# Single edits to a minibinder against a peptidase A2 domain-containing protein

The target is a peptidase A2 domain-containing protein from unclassified Elusimicrobiota.

Target sequence: MHFVRFRYQRRKSLILGIVLRPIVSIKVYSKNSVIIVDDVLADTGADITVLPRNLGELLVDDITKGKYVEIKGVVPSANLISYIHHFKIKLGEKIFPVPVAVADSDNVPPILGRCKALDLFNVKFNKGREVIFLGDNKEHNR

Starting minibinder: MVLEVDSREEMVSEVKRALDKLRAKGKRLIIRVSNDDDTYTIELIDRDTGETLMFVRLRIRDEQ

Backbone model:
């Protein structure tokens, strides 16, 4: 069994003032770079992992070579143009391939979504104070 | 060395320029990116020694 824990971090909220958010740290591998990202939001409401444009530009030569997609926002007329790339991501001890929407905007935070990422773990959001990831231990099930 | 920048675009430009120079010297690098409400930082770390080679900072203006 593998555990990695992240204490929630204080962030400004337009509506609530100060909130605690489940912010995690991941390592992202590309052909060009190894990048540690310390401000990633663990977000069960996100279908796909998202990185802002500036990080994408450090990971690949041309972000537009990824698959063009538009991610629907809360506002029906505002879509987030993005390009799907695949990177290996390290979280705790586990390294795994993840489809990542590299946004064509810097106005989006790094988000760890469900697809091939959060869904690989038993994830405990503990009392608004910490988030805990349990590794996928195949030996336990076999 | 701390480098202050005024935009994310400038930050990426300066980091790419530094990466090119350091990689041409044979350095292997890790890039560390951190953001909170007040600052956005990128740190270039020598992979072999663990030393910080460059630190770029963008202060996020809280225009009320």
């Amino acid at each position: 069994m593998h555990f990695v824990r992240f204490r929630y971090q204080r962030r400004k909220s337009l509506i609530l003032g100060i909130v605690l958010r489940p912010i995690v740290s991941i390592k992202v591998y590309s052909k060009n770079s190894v990048i540690i990202v310390d401000d990633v939001l663990a977000d069960t409401g996100a279908d796909i992992t998202v990185l802002p444009r500036n990080l994408g530009e450090l990971l690949v030569d041309d972000i537009t070579k990824g698959k063009y997609v538009e991610i629907k926002g809360v506002v029906p007329s505002a879509n987030l143009i993005s390009y799907i790339h695949h990177f290996k991501i390290k979280l705790g001890e586990k390294i795994f391939p993840v489809p990542v929407a590299v946004a064509d905007s810097d106005n989006v935070p790094p988000i760890l979504g469900r697809c091939k990422a959060l869904d690989l773990f038993n994830v405990k959001f503990n009392k608004g104070r910490e988030v805990i990831f349990l590794g996928d231990n195949k030996e336990h099930n076999r | 060395m701390v480098l202050e920048v005024d935009s994310r675009e400038e930050m990426v430009s300066e980091v790419k320029r530094a990466l090119d120079k350091l990689r041409a010297k044979g350095k292997r690098l890790i890039i560390r990116v951190s953001n909170d409400d007040d600052t956005y930082t990128i740190e270039l770390i020598d992979r072999d020694t663990g030393e910080t080679l460059m630190f770029v900072r963008l202060r996020i203006r809280d225009e009320q």

Nothing here is measured in the laboratory; all structures and all effects on binding are computed predictions.

## Strand 2 and the start of helix 1

The first mutant, I31V, is made on the starting design, which serves as the template until a mutant outperforms it. Binder I31, in strand 2, forms backbone hydrogen bonds with target V34 and I36 and rests against target I35. Predicted binding with I31V worsens, and the edit is dropped. Valine keeps the same bonds and still meets I35, so the contacts do not explain the loss. With one carbon fewer, it may simply bury less nonpolar surface.

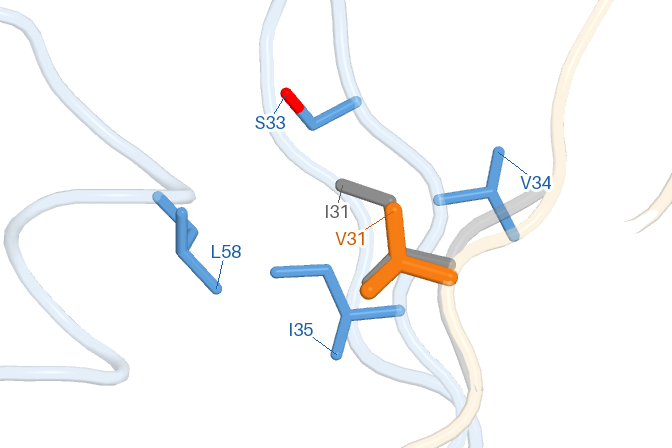
I31V beside target S33, V34, I35 and L58, with the old side chain in gray, the new one in orange and target residues in blue. Dashes in these pictures mark polar contacts in a single prediction; the description keeps to bonds found in a majority of the models.

I30V makes the same substitution one position earlier, where the binder's isoleucine lies against target I36. The modelled affinity of this mutant comes out even with the template, which is retained. Valine still reaches I36. Neighboring side chains on a strand point to opposite faces, and this face appears more tolerant of a shorter residue.

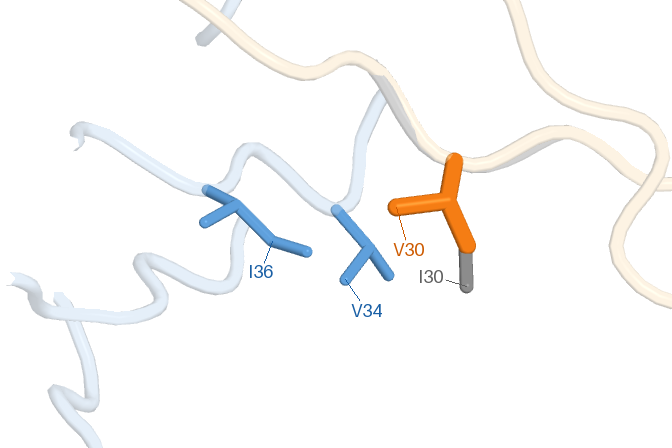
I30V with target V34 and I36.

R8E reverses the charge of a residue in the binder's helix 1 that contacts target D106. Neither the template nor the mutant is predicted to be the better binder, so R8 stays. The glutamate hydrogen-bonds to target N54 but brings a negative charge close to D106, and binder K16 loses contact with target E57. The new bond may offset these costs.

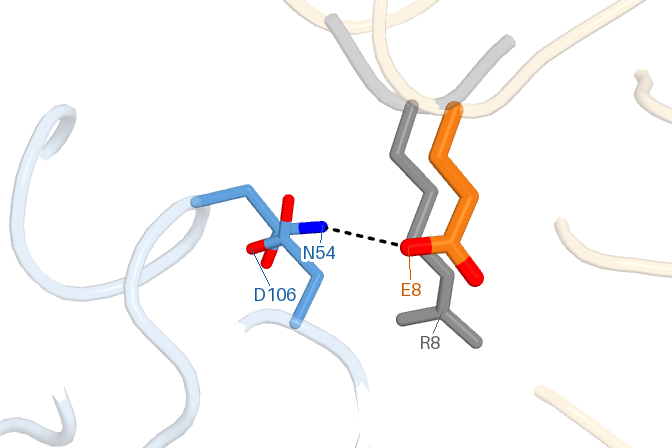
R8E with target N54 and D106.

I30M replaces the branched binder side chain that meets target I36 with a longer, flexible one. The mutant is predicted to be on par with the template and is not adopted. Methionine touches target V34 as well as I36. Since valine, isoleucine and methionine fare alike, a modest nonpolar contact seems to suffice here.

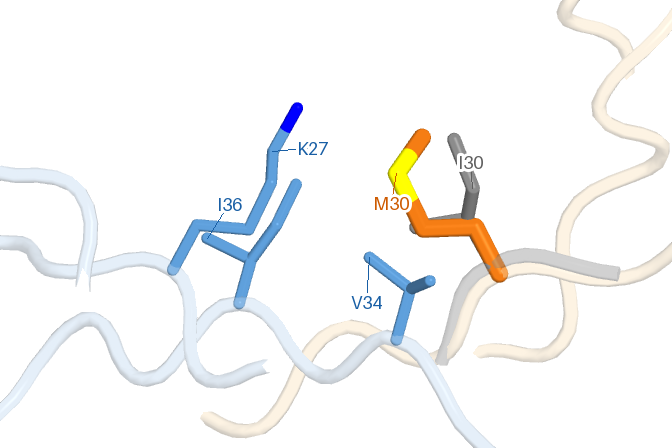
I30M with target K27, V34 and I36.

## Helix 1 and the end of strand 2

V12F places an aromatic ring in helix 1, where the binder's valine contacts target N54. Predicted recognition of the target is better, and this mutant becomes the template. The phenylalanine spans N54, L55 and L58 on a target helix, probably covering nonpolar surface that valine is too small to reach. Elsewhere, binder R8 gains a hydrogen bond to the backbone of target D106. Binder K16 no longer rests against target E57, and binder Y40 loses its hydrogen bond to target N54.

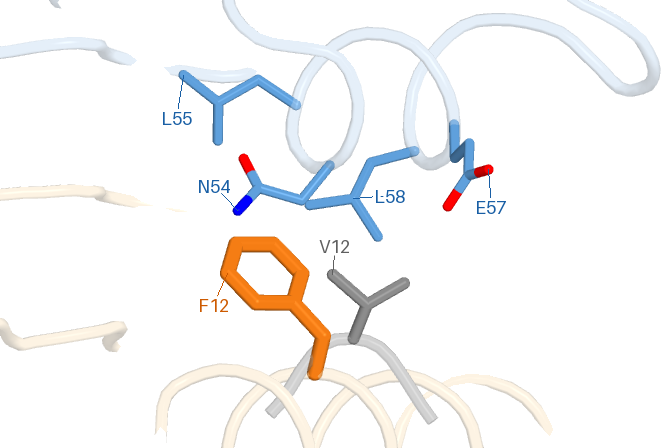
V12F with target N54, L55, E57 and L58.

D20R reverses a charge farther along helix 1, at a binder position that makes no lasting contact with the target. Binding is expected to stay level with the template, and the edit is set aside. The arginine finds no stable partner either, which suggests that this position lies outside the interface.

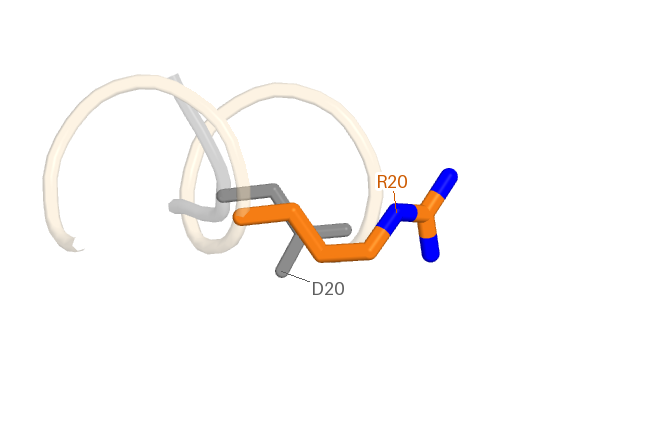
D20R, with no target residue near enough to be drawn.

N35R alters the end of strand 2, where the binder's asparagine hydrogen-bonds through its backbone to target R11 and lies against target D39. Predicted binding with N35R holds, and the template is unchanged. Arginine preserves both interactions but forms no salt bridge with D39. The bond to R11 uses the binder's main chain, which may explain why the side chain matters little.

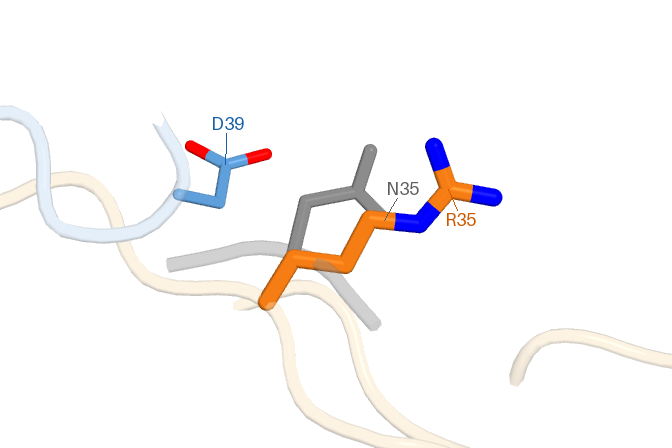
N35R with target D39.

F12Y adds a hydroxyl to the binder ring that covers target N54, L55 and L58. Set against the template, the mutant comes out even in computed affinity, so phenylalanine remains. Tyrosine keeps N54 and L58 but loses L55. The site appears to accept a polar group on the ring without rewarding it.

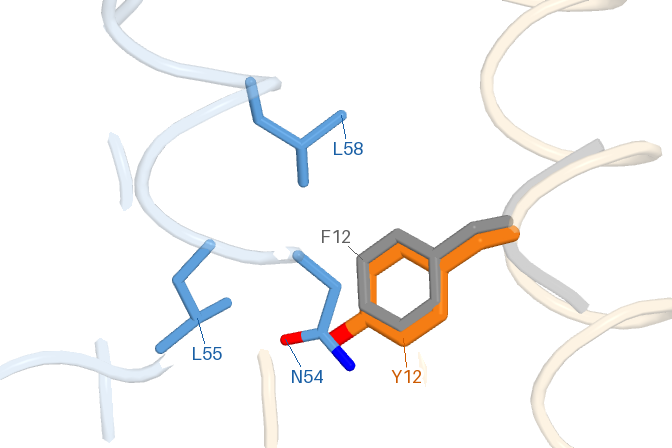
F12Y with target N54, L55 and L58.

F12H puts a smaller, more polar ring in place of the same phenylalanine over target N54, L55 and L58. The prediction favors neither design, and the template stands. Histidine contacts only N54, and binder Y40 regains its hydrogen bond to that residue. Binder R8 loses its bond to the target D106 backbone, while binder K16 loses a salt bridge with target E57 and a contact with L58, both seen in this template. The contacts do not account for the even result. Because all the rings tried fare alike, a flat, bulky side chain may matter more than any particular leucine contact.

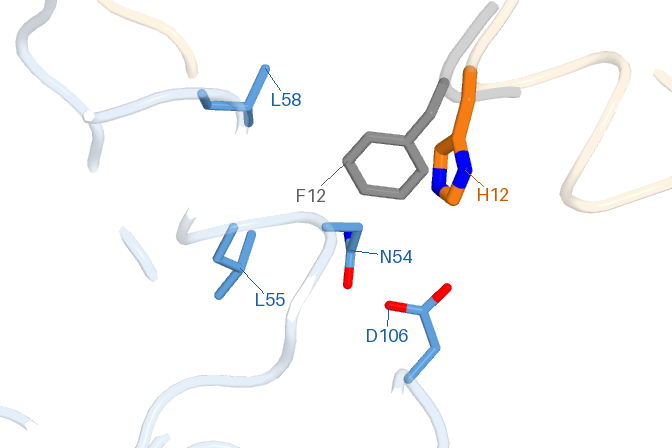
F12H with target N54, L55, L58 and D106.

R8K keeps the positive charge of the binder arginine that hydrogen-bonds to the backbone of target D106. The mutant is predicted to bind about as tightly as the template and is not carried forward. Lysine only grazes target N54 and D106. Together with R8E, this suggests that neither the charge nor the hydrogen bond at position 8 is decisive.

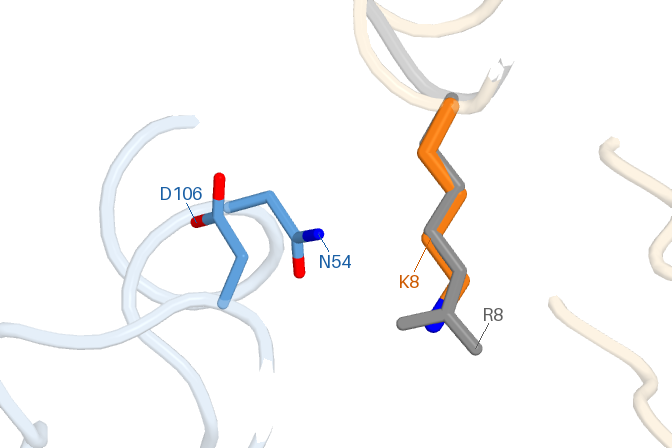
R8K with target N54 and D106.

## The binder's sheet and the loop after strand 2

D38H edits the binder loop that follows strand 2. Binder D38 forms a salt bridge with target K12 in the starting design but only brushes it in the current template. Modelled recognition of the target remains intact, and the template is kept. Histidine makes no persistent contact with the target, so the marginal pairing it replaces probably contributes little.

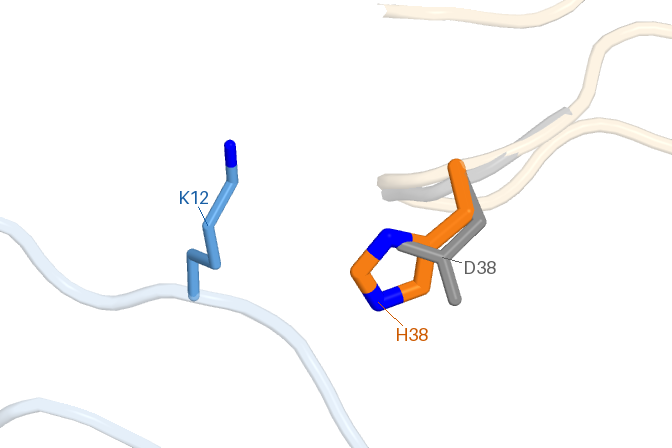
Binder edit D38H with target K12.

I31M lengthens the binder residue that sits against target I35 and pairs through its backbone with target V34 and I36. Binding is expected to match that of the template, and isoleucine stays. Methionine maintains these interactions and also reaches target L58. Unlike valine, it matches isoleucine in bulk, which may be why it is tolerated.

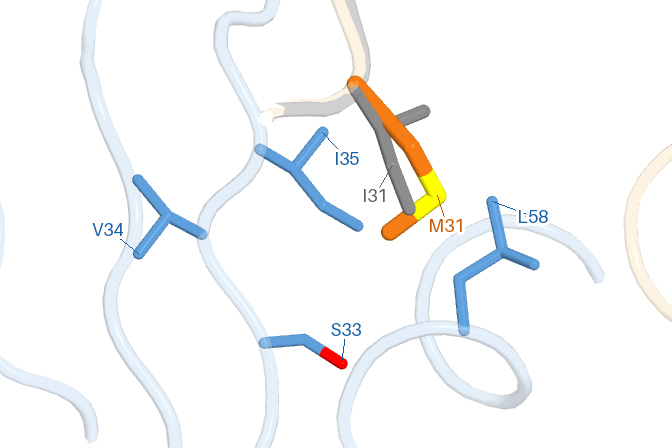
I31M with target S33, V34, I35 and L58.

Y40F removes the hydroxyl from a tyrosine in the binder's strand 3 that now makes only glancing contact with target N54 and L55. Predicted binding with Y40F holds, and the edit is not retained. The phenylalanine has no stable target partner. Binder R8 loses its bond to the target D106 backbone, and binder K16 its contact with target L58. The hydroxyl appears dispensable in this template.

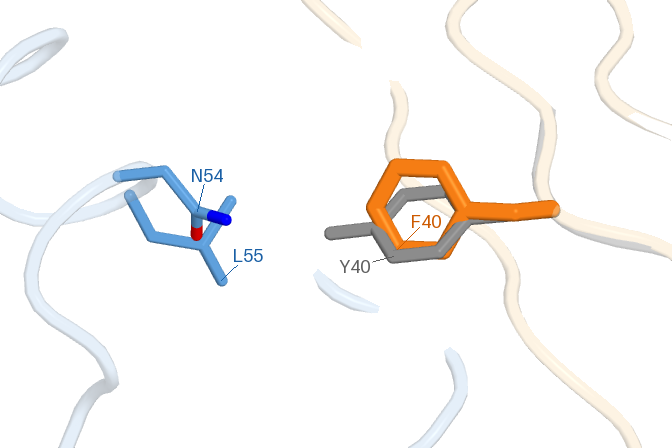
Y40F with target N54 and L55.

V33Y enlarges a strand 2 residue of the binder that contacts target L55 and forms backbone hydrogen bonds with target I36 and D38. Its predicted affinity comes out ahead, and the new template carries V12F+V33Y. Tyrosine keeps the backbone pairing and the L55 contact while extending to target D39. A nonpolar ring with a polar tip plausibly suits a site bordered by a leucine and an aspartate. Binder R8 also settles against target D106 and hydrogen-bonds to target N107. Binder S34 gives up a hydrogen bond to target D38, and binder N35 its contact with target D39.

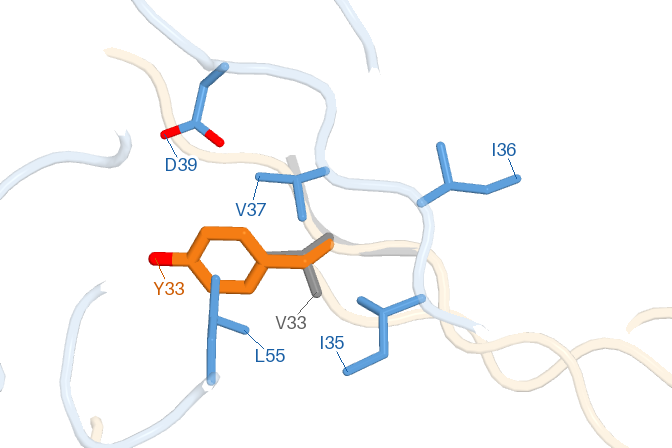
V33Y with target I35, I36, V37, D39 and L55.

N35K introduces a positive charge at a binder position whose only interaction is now the backbone hydrogen bond to target R11. Neither design is predicted to bind better, so asparagine remains. Lysine keeps that bond and lies against target D39, and binder S34 recovers its bond to target D38. As with arginine, no salt bridge forms, and a basic side chain seems to add little here.

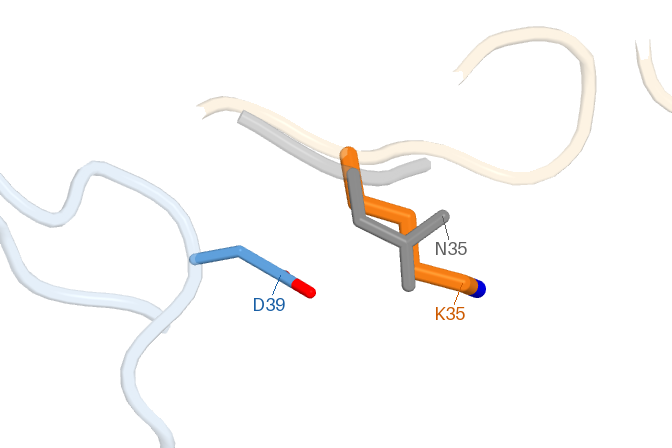
N35K with target D39.

I31T substitutes a small polar residue for the binder isoleucine, which in this template contacts both I35 and L58 of the target and pairs with the backbone of V34 and I36. The mutant is predicted to bind more loosely and is discarded. Threonine preserves the backbone bonds but loses both side-chain contacts, and binder R8 no longer rests against target D106. Hydrogen bonds gained from binder S34 to target D38 and from binder N35 to target D39 apparently do not compensate. The results for valine, methionine and threonine together suggest that position 31 needs nonpolar bulk comparable to that of isoleucine.

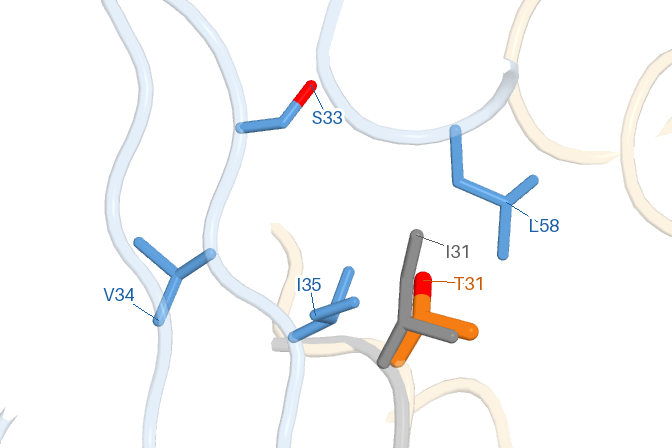
I31T with target S33, V34, I35 and L58.

## Helix 1 and strand 2 beside the target's loops

R23Q shortens and neutralizes a helix 1 residue of the binder that hydrogen-bonds to target S33 and to the backbone of target N32. Predicted recognition of the target is poorer, and R23 is kept. Glutamine only skims these loop residues, probably because it lacks the reach and the multiple hydrogen-bond donors of arginine. Binder K16 also loses its salt bridge with target E57 and its contact with L58, although binder N35 regains contact with target D39.

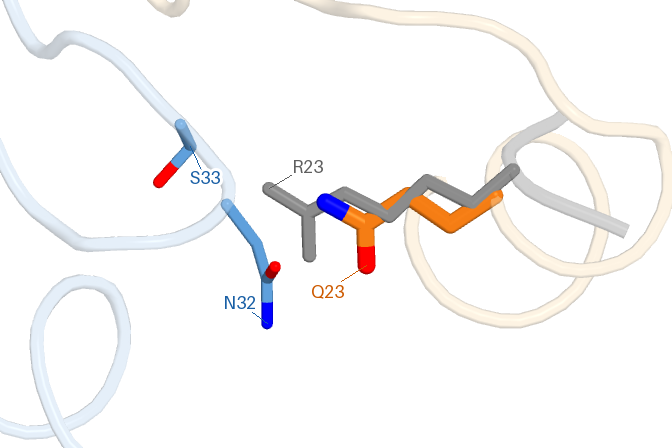
R23Q with target N32 and S33.

V15I adds a carbon to a helix 1 valine of the binder that lies at the edge of contact with target L58. Binding is expected to stay level, and the template does not change. Isoleucine approaches L58 just as lightly, so the added bulk seems not to be buried against the target.

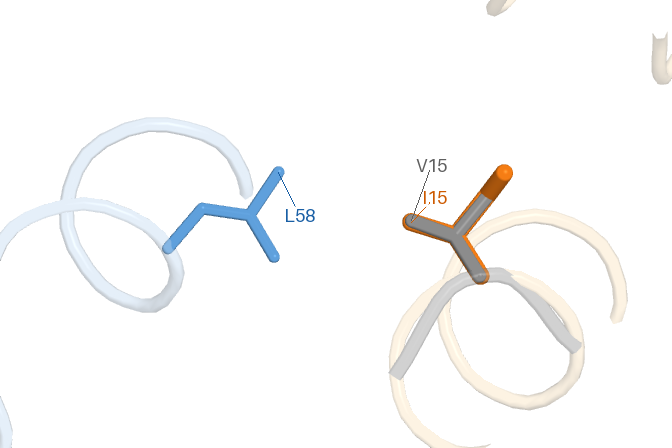
V15I with target L58.

S34H places a ring in the binder's strand 2, where serine is in slight contact with target D38 and D39. Predicted binding with S34H worsens, and the edit is dropped. Histidine rests against target D38, and binder Y40 hydrogen-bonds to target N54. However, binder N35 loses its backbone bond to target R11, binder F12 loses target L55, and binder R8 no longer lies against target D106. These scattered losses suggest that the larger side chain shifts the binder on the target.

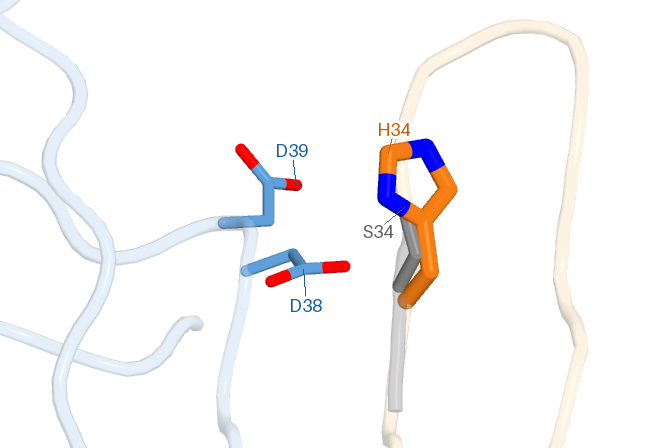
S34H with target D38 and D39.

## What the target favors in a binder

The best design is V12F+V33Y. It is predicted to bind far better than the starting design, and its interface is modelled with confidence.

Final sequence: MVLEVDSREEMFSEVKRALDKLRAKGKRLIIRYSNDDDTYTIELIDRDTGETLMFVRLRIRDEQ

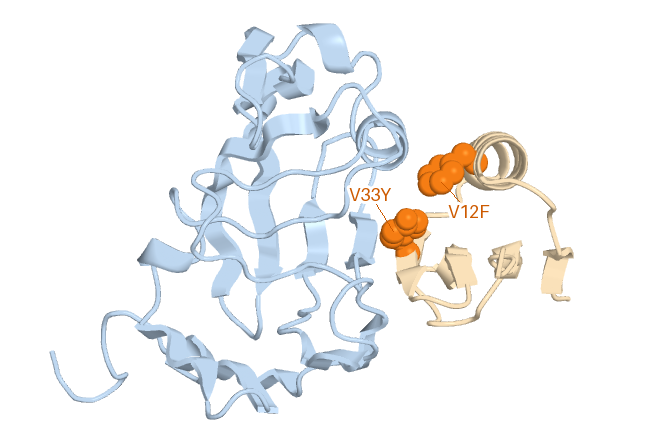
The final complex, with the target in pale blue, the binder in pale orange and the side chains that differ from the start as orange spheres.

The predictions favor a binder that pairs a strand with the target's, using the backbone of positions 31 and 33 to bond with target V34, I36 and D38. Position 31 does best with a sizeable nonpolar side chain, isoleucine or methionine, facing target I35 and L58. The predicted gains come from replacing valines with aromatic residues: phenylalanine at position 12 over target N54, L55 and L58, and tyrosine at position 33 between target L55 and D39. Tyrosine and histidine serve about as well at position 12.

Among the polar contacts, the predictions favor keeping binder R23 against the target's N32 and S33 loop. The final model also pairs binder K16 with target E57, binder R32 with target D38, and binder D37 with target R11 and K12, but these binder positions are untested. Binder positions 8, 15, 20, 30, 35, 38 and 40 tolerate the substitutions tried, with no predicted gain.

The edits to avoid, on these predictions, are a smaller side chain at position 31, whether polar or not, glutamine in place of R23, and histidine in place of the small serine at position 34.